User: The target is subunit 1 of a bacterial molybdopterin converting factor, and the binder is an antibody Fv. Where do they meet?

Target: MKTVTIRYFAVLRERRGLAVEQKTTSCETVRELVDTLIAEHRLGLPSALIRVAIDHEFVDPADPLQEGSELVLIPPVAGG

Starting Fv: VH: QITLKESGPTLVKPTQTLTLTCTVSGFSVSLYSIHWIRQPPGKALEWLGVISRRGTKFYNAAFMSRLTITKDNSKNQVVLTMNNMDPVDTATYYCAREEFSILSLDYWGQGTLVTVSS VL: DIQMTQSPSSLSASVGDRVTITCKASQDILEILAWYQQKPGKAPKLLIYDSDDRATGVPDRFSGSGYGTDFTFTISSLQPEDIATYFCQQSFKAPHTFGQGTKLEIK

Predicted structure:
Amino acid sequence: MKTVTIRYFAVLRERRGLAVEQKTTSCETVRELVDTLIAEHRLGLPSALIRVAIDHEFVDPADPLQEGSELVLIPPVAGG
Amino acid sequence: QITLKESGPTLVKPTQTLTLTCTVSGFSVSLYSIHWIRQPPGKALEWLGVISRRGTKFYNAAFMSRLTITKDNSKNQVVLTMNNMDPVDTATYYCAREEFSILSLDYWGQGTLVTVSS
Amino acid sequence: DIQMTQSPSSLSASVGDRVTITCKASQDILEILAWYQQKPGKAPKLLIYDSDDRATGVPDRFSGSGYGTDFTFTISSLQPEDIATYFCQQSFKAPHTFGQGTKLEIK
């Protein structure tokens, strides 16, 4: 089990009903965590449309989820 | 009490290297990102770069060829190094803490004015 | 780089006035925008984050709104201690650029 912090923006923040939370999870990858959050909170976007940043860098969904990670979830931005 | 303080030389000659140290208290640099920002006299704030809590660094491309940010978690310090200083680099230099839950700079140092002249 | 353009660059108002400052991003930044107050000779102080959330201890006369590219900062009833320069900053994409600032003076 690992504890992570998740920051939501835009439609993700609206649908989750809060901006930031801590979560204890057994997920092994970033993708597994995002999929879990979508299902648990009915976020309404496929995980392929959500970018994740850790430490100011966008990460690969296959990257391992590490203890104490702080994840920023970025939904699609509006096109021009 | 959360504080950040910039220290280093206040006068630097052109072409010299500037080294500034941000010493923090009331929190650990191992848990928060630290940003460097400068403000030339009477002008806007310029973002220089950030070092994340884990040590990942991002620099403004305008400065990246001569800018280095490092930290020492055991001393609770973050260091800015800027090579080849020029009179246009005269500014007040700030370090500031980013709180992840707000993604904004919630605490700033008082700043230190660095003058670059012959 | 994302440019942040503030309007106006300066303004003068009376105590008790409603003051409005705008900030425009050159591209969509969602709500990832902060407002800072910088009093003369002092470091900036965070007032608003996430476009419309007040930082701890900030009086409720300060407010923000906006999403995407167009953002507004409002002081509902100007006080003498609000003499300062106000800056917006985006944190959506590095470099985390600031607006050029709005200098506020009391008549």

Model: The site is mostly strands and loops, with R13 contributed by a helix. VH covers the target's D55 to E57 loop and strand residues including R7, E70 and V72. VL meets target F9, A10, R13 and the stretch from I74 to A78. Numbering runs sequentially along each chain, without an antibody scheme. Every structure and every verdict on binding here comes from computation, not measurement.

User: With the starting Fv as the reference, meaning the best design so far, what does VL L30W do?

Model: It comes out far behind in the prediction. This CDR-L1 leucine rests against target A10, P75 and V77, a nonpolar patch. With tryptophan, the Fv cannot be placed reliably on the target, possibly because the double ring needs more room than the patch offers.

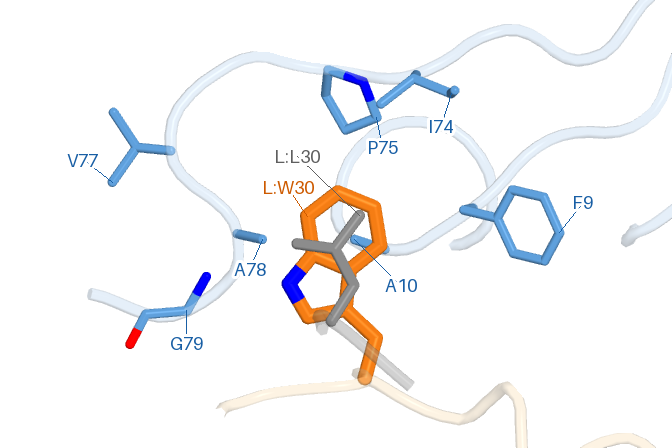
VL L30W near target A10, P75 and V77, with the old side chain gray, the new one orange and target residues blue. Here and below, any dashes link polar atoms that lie close in one sampled model; the text goes by what most predictions agree on, which may be fewer bonds.

User: What about VH R53E?

Model: The prediction puts it far behind. In CDR-H2, the arginine lies against target E70, forms a salt bridge with it and hydrogen-bonds to the backbone of target G68. The variant has no dependable binding arrangement. Reversing the charge would set one carboxylate beside another, probably turning attraction into repulsion.

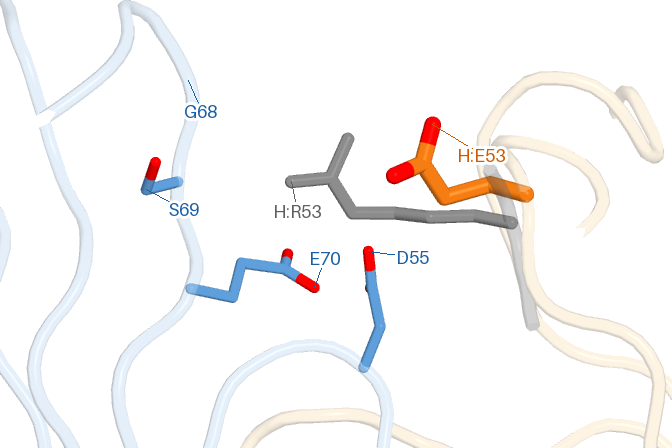
VH R53E laid onto the reference pose, beside target G68 and E70.

User: How does VL I32L fare?

Model: It lands far behind the reference. The CDR-L1 isoleucine sits against target F9, and with leucine the modelled complex becomes uncertain. These side chains are equal in size and both nonpolar, so the position of the branch may matter beside that ring.

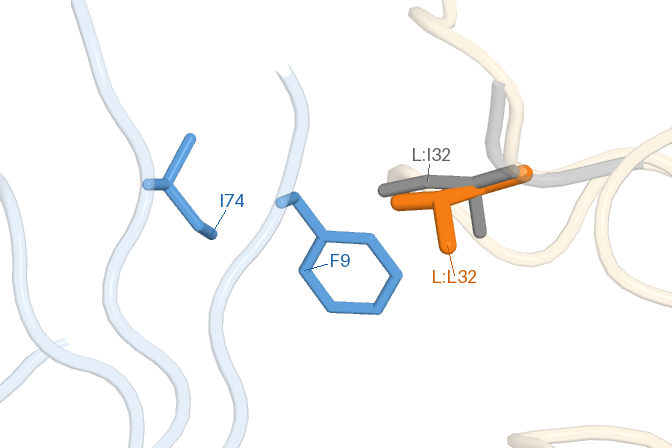
VL I32L with target F9 and I74.

User: And VH F58T?

Model: This substitution comes out far ahead in the prediction. The CDR-H2 phenylalanine leans on target H56 and E57, whereas threonine hydrogen-bonds to E57. A small hydroxyl-bearing side chain plausibly suits this polar loop better than a bulky ring. The F58T design becomes the reference for the next step.

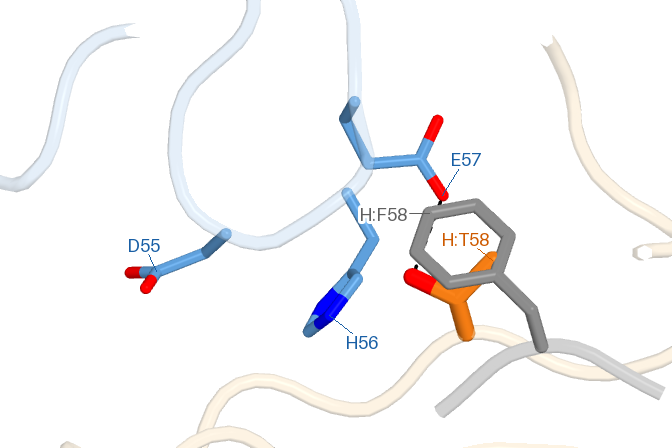
VH F58T with target D55, H56 and E57.

User: What happens with VH T58H at that same position?

Model: Histidine comes out behind threonine. It gives up the hydrogen bond to target E57, gains one to the backbone of target H56, and presses against both residues. Broader contact therefore need not help. Since both rings trail threonine, small size or the E57 bond seems to count for more.

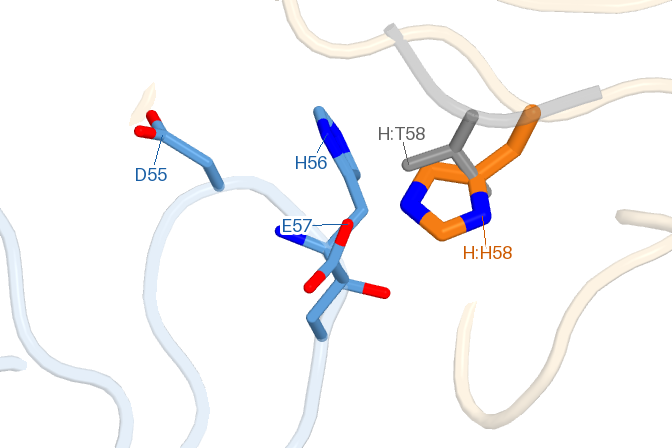
VH T58H beside target D55, H56 and E57.

User: What does VL E31T do?

Model: It falls far behind in the prediction. This CDR-L1 glutamate touches target F9, hydrogen-bonds to the backbone of A10 and forms a salt bridge with R13. Threonine yields no trustworthy placement of the Fv. Being short and neutral, it presumably cannot take over those roles.

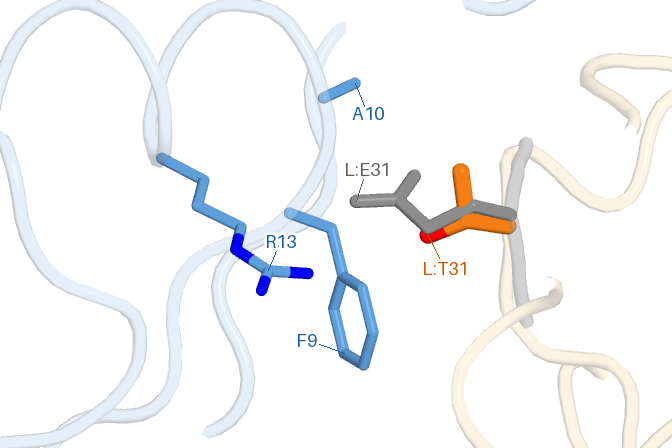
VL E31T superimposed on the reference pose, with target F9, A10 and R13.

User: How about VH F100I?

Model: That step ends far behind the reference. The CDR-H3 phenylalanine spreads across the target's strands at T5, R7, E70, L71 and V72. Isoleucine keeps only R7 and E70, adding a hydrogen bond from its own backbone to R7, while VH L103 loses touch with target V72. The broad ring appears to cover this surface in a way the smaller, branched side chain cannot.

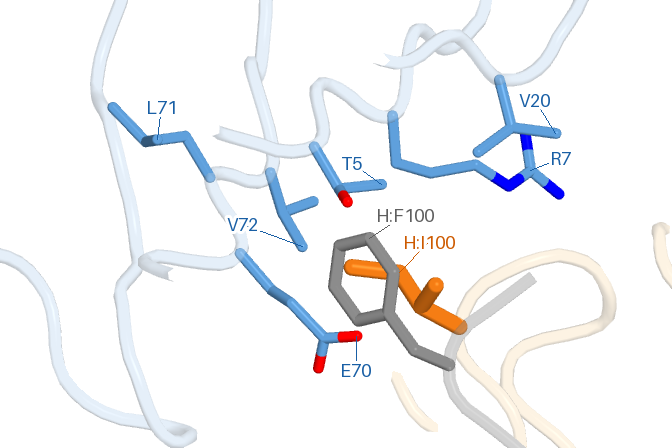
VH F100I among target T5, R7, E70, L71 and V72.

User: Where does VL E31D stand?

Model: Far behind, in the prediction. Aspartate preserves the salt bridge to target R13 but loses glutamate's contact with F9 and its bond to the A10 backbone. It is one methylene shorter, which suggests that charge without reach is insufficient here.

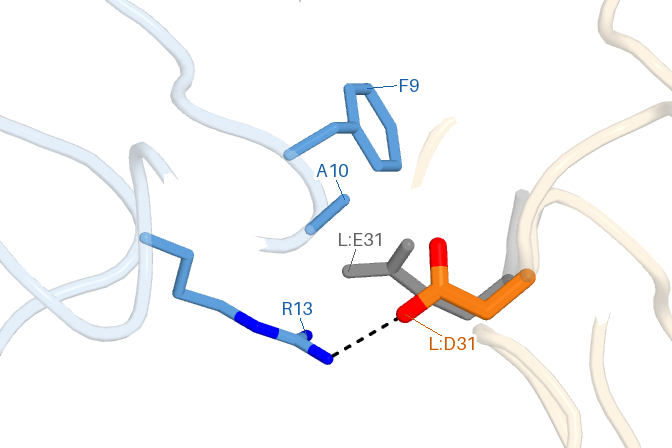
VL E31D with target F9, A10 and R13.

User: What comes of VH S52T?

Model: It comes out behind. Serine and threonine both rest against target D55 from CDR-H2. The differences lie nearby, where VH E98 stops packing against target H56 and VL H96 starts. The added methyl may nudge the fit around this loop, though the contacts give no clear cause.

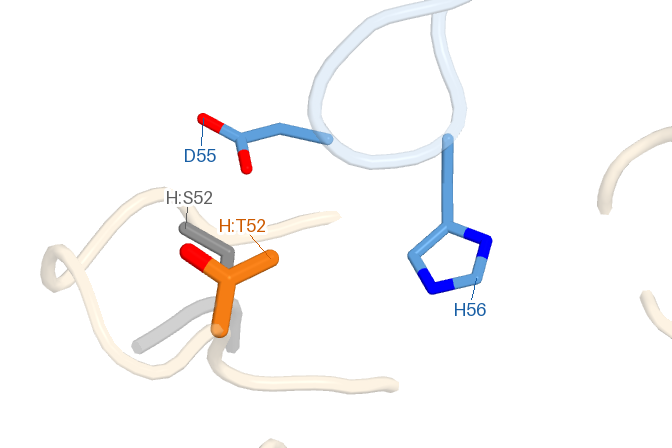
VH S52T with target D55 and H56.

User: And VL E31L?

Model: The prediction leaves it far behind. Glutamate's contacts with target F9, A10 and R13 give way to an uncertain complex. Leucine could in principle lie against F9, but its side chain offers neither charge nor hydrogen bonding. Together with threonine and aspartate, it points to a need for both length and a carboxylate.

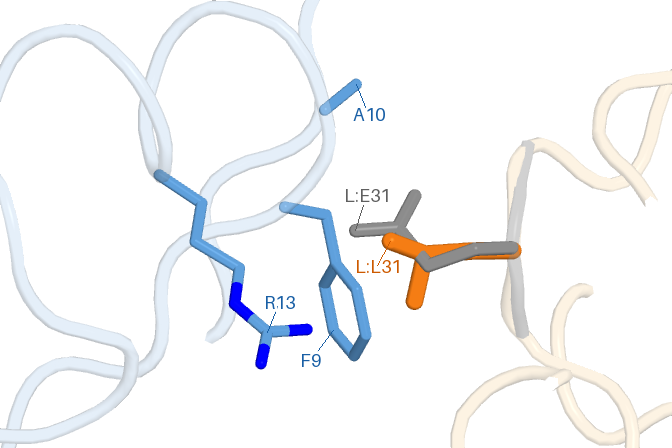
VL E31L overlaid on the reference pose, near target F9, A10 and R13.

User: What is the effect of VL D53W?

Model: This variant comes out far behind the reference. The CDR-L2 aspartate forms a salt bridge with target R13, which tryptophan only grazes. VL E31 and D50 also pair with that arginine in the reference, but apparently cannot make up for the missing acid or the added bulk.

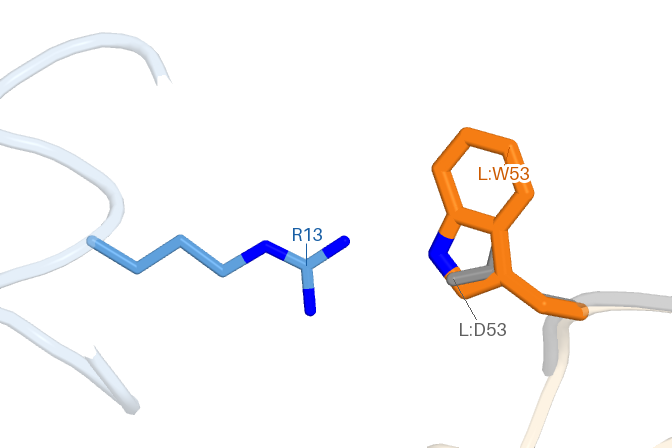
VL D53W beside target R13.

User: How does VL D28I compare?

Model: It falls behind in the prediction. Either residue at this CDR-L1 position contacts target V77, but only aspartate hydrogen-bonds to the backbone of target A78. Offering the valine a nonpolar neighbor seems not to repay the loss of that bond.

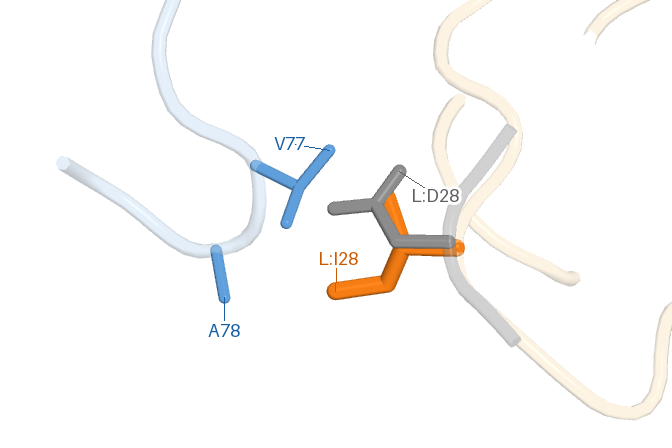
VL D28I with target V77 and A78.

User: What about VH S52N?

Model: Asparagine comes out far behind. It touches target D55 as serine does, yet VH T58 loses its hydrogen bond to target E57, VL L30 parts from target P75, and VL F92 from target I74. Losses on both chains suggest that the larger side chain shifts the whole Fv. Limited room here would also account for the threonine result.

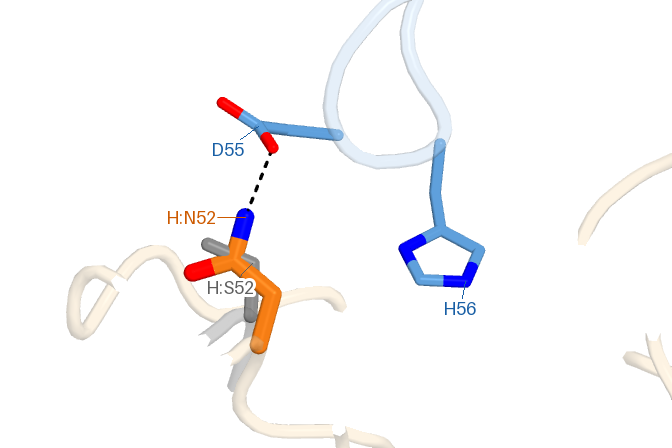
VH S52N beside target D55 and H56.

User: What does VH I102E do?

Model: In the prediction it drops far behind. This CDR-H3 isoleucine only brushes target R7, and glutamate makes no consistent contact with the target. The contacts do not explain so large an effect; perhaps isoleucine helps hold the loop's shape.

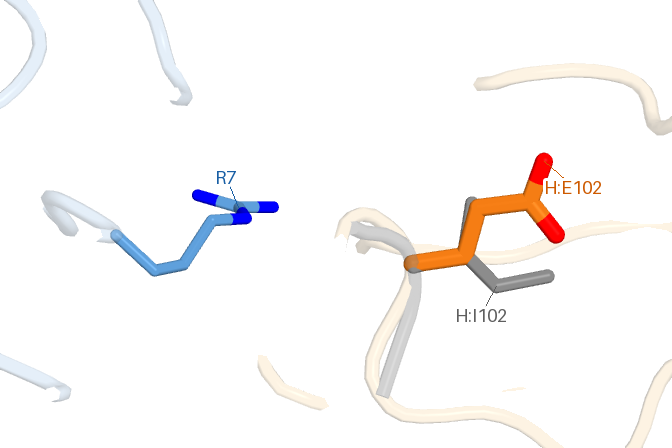
VH I102E near target R7.

User: How does VH R54Y turn out?

Model: It comes out behind the reference. The CDR-H2 arginine forms a salt bridge with target D55. Tyrosine instead hydrogen-bonds to the backbone of target G68, while VH R53 loses its own bond there. The likely cost is a charge pair surrendered for a bond the Fv already had.

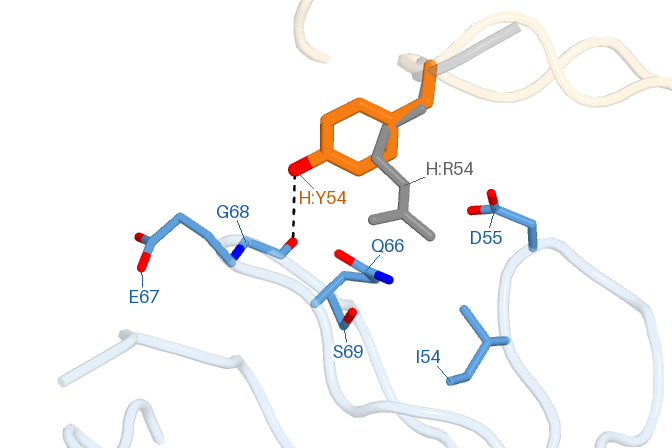
VH R54Y with target D55, G68 and S69.

User: And VL I32M?

Model: Methionine comes out ahead in the prediction, and this design becomes the reference. Like isoleucine, it lies against target F9, so the contacts alone do not explain the gain. Its flexible, unbranched chain may settle against the ring more easily, which would also fit the poor showing of leucine, whose branch sits farther out than isoleucine's.

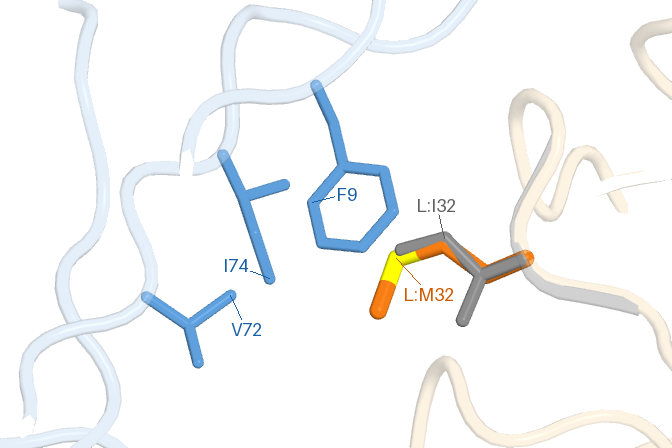
VL I32M with target F9, V72 and I74.

User: Which design is best overall?

Model: The one carrying VH F58T/VL I32M. It comes out far ahead of the starting Fv, and its interface is predicted with confidence.

Final Fv: VH: QITLKESGPTLVKPTQTLTLTCTVSGFSVSLYSIHWIRQPPGKALEWLGVISRRGTKTYNAAFMSRLTITKDNSKNQVVLTMNNMDPVDTATYYCAREEFSILSLDYWGQGTLVTVSS VL: DIQMTQSPSSLSASVGDRVTITCKASQDILEMLAWYQQKPGKAPKLLIYDSDDRATGVPDRFSGSGYGTDFTFTISSLQPEDIATYFCQQSFKAPHTFGQGTKLEIK

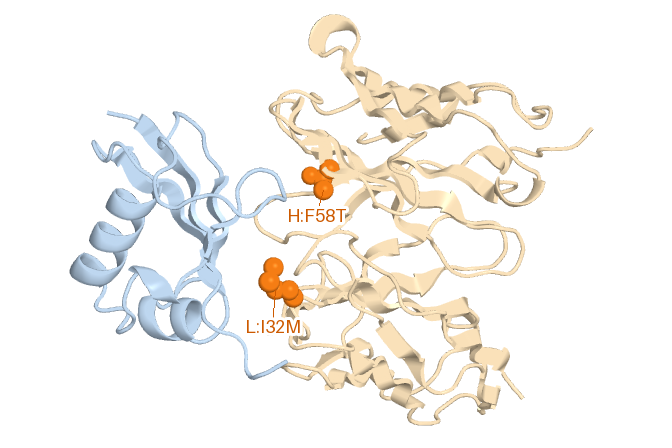
The final complex, with the target pale blue, the binder pale orange and the side chains of VH F58T/VL I32M as orange spheres.

User: What does this target want from a binder?

Model: The predictions favor matched charges around a closely fitted nonpolar core. Arginines at VH 53 and 54 meet target E70 and D55, while acids at VL 31, 50 and 53 surround target R13, with glutamate's reach preferred at VL 31.

For packing, they favor phenylalanine at VH 100 across the strands, leucine at VL 30 beside target P75 and V77, and methionine at VL 32 against target F9. Along the target's D55 to E57 loop, small hydroxyl side chains do best: serine at VH 52 and threonine at VH 58. Aspartate at VL 28 adds a hydrogen bond to the target's backbone.

They disfavor breaking the salt bridges, adding bulk at VL 30 or VH 52, placing a ring at VH 58, and exchanging VH I102 for an acid. Even conservative substitutions need checking, since VL I32L and VL E31D both carry a large cost in predicted binding.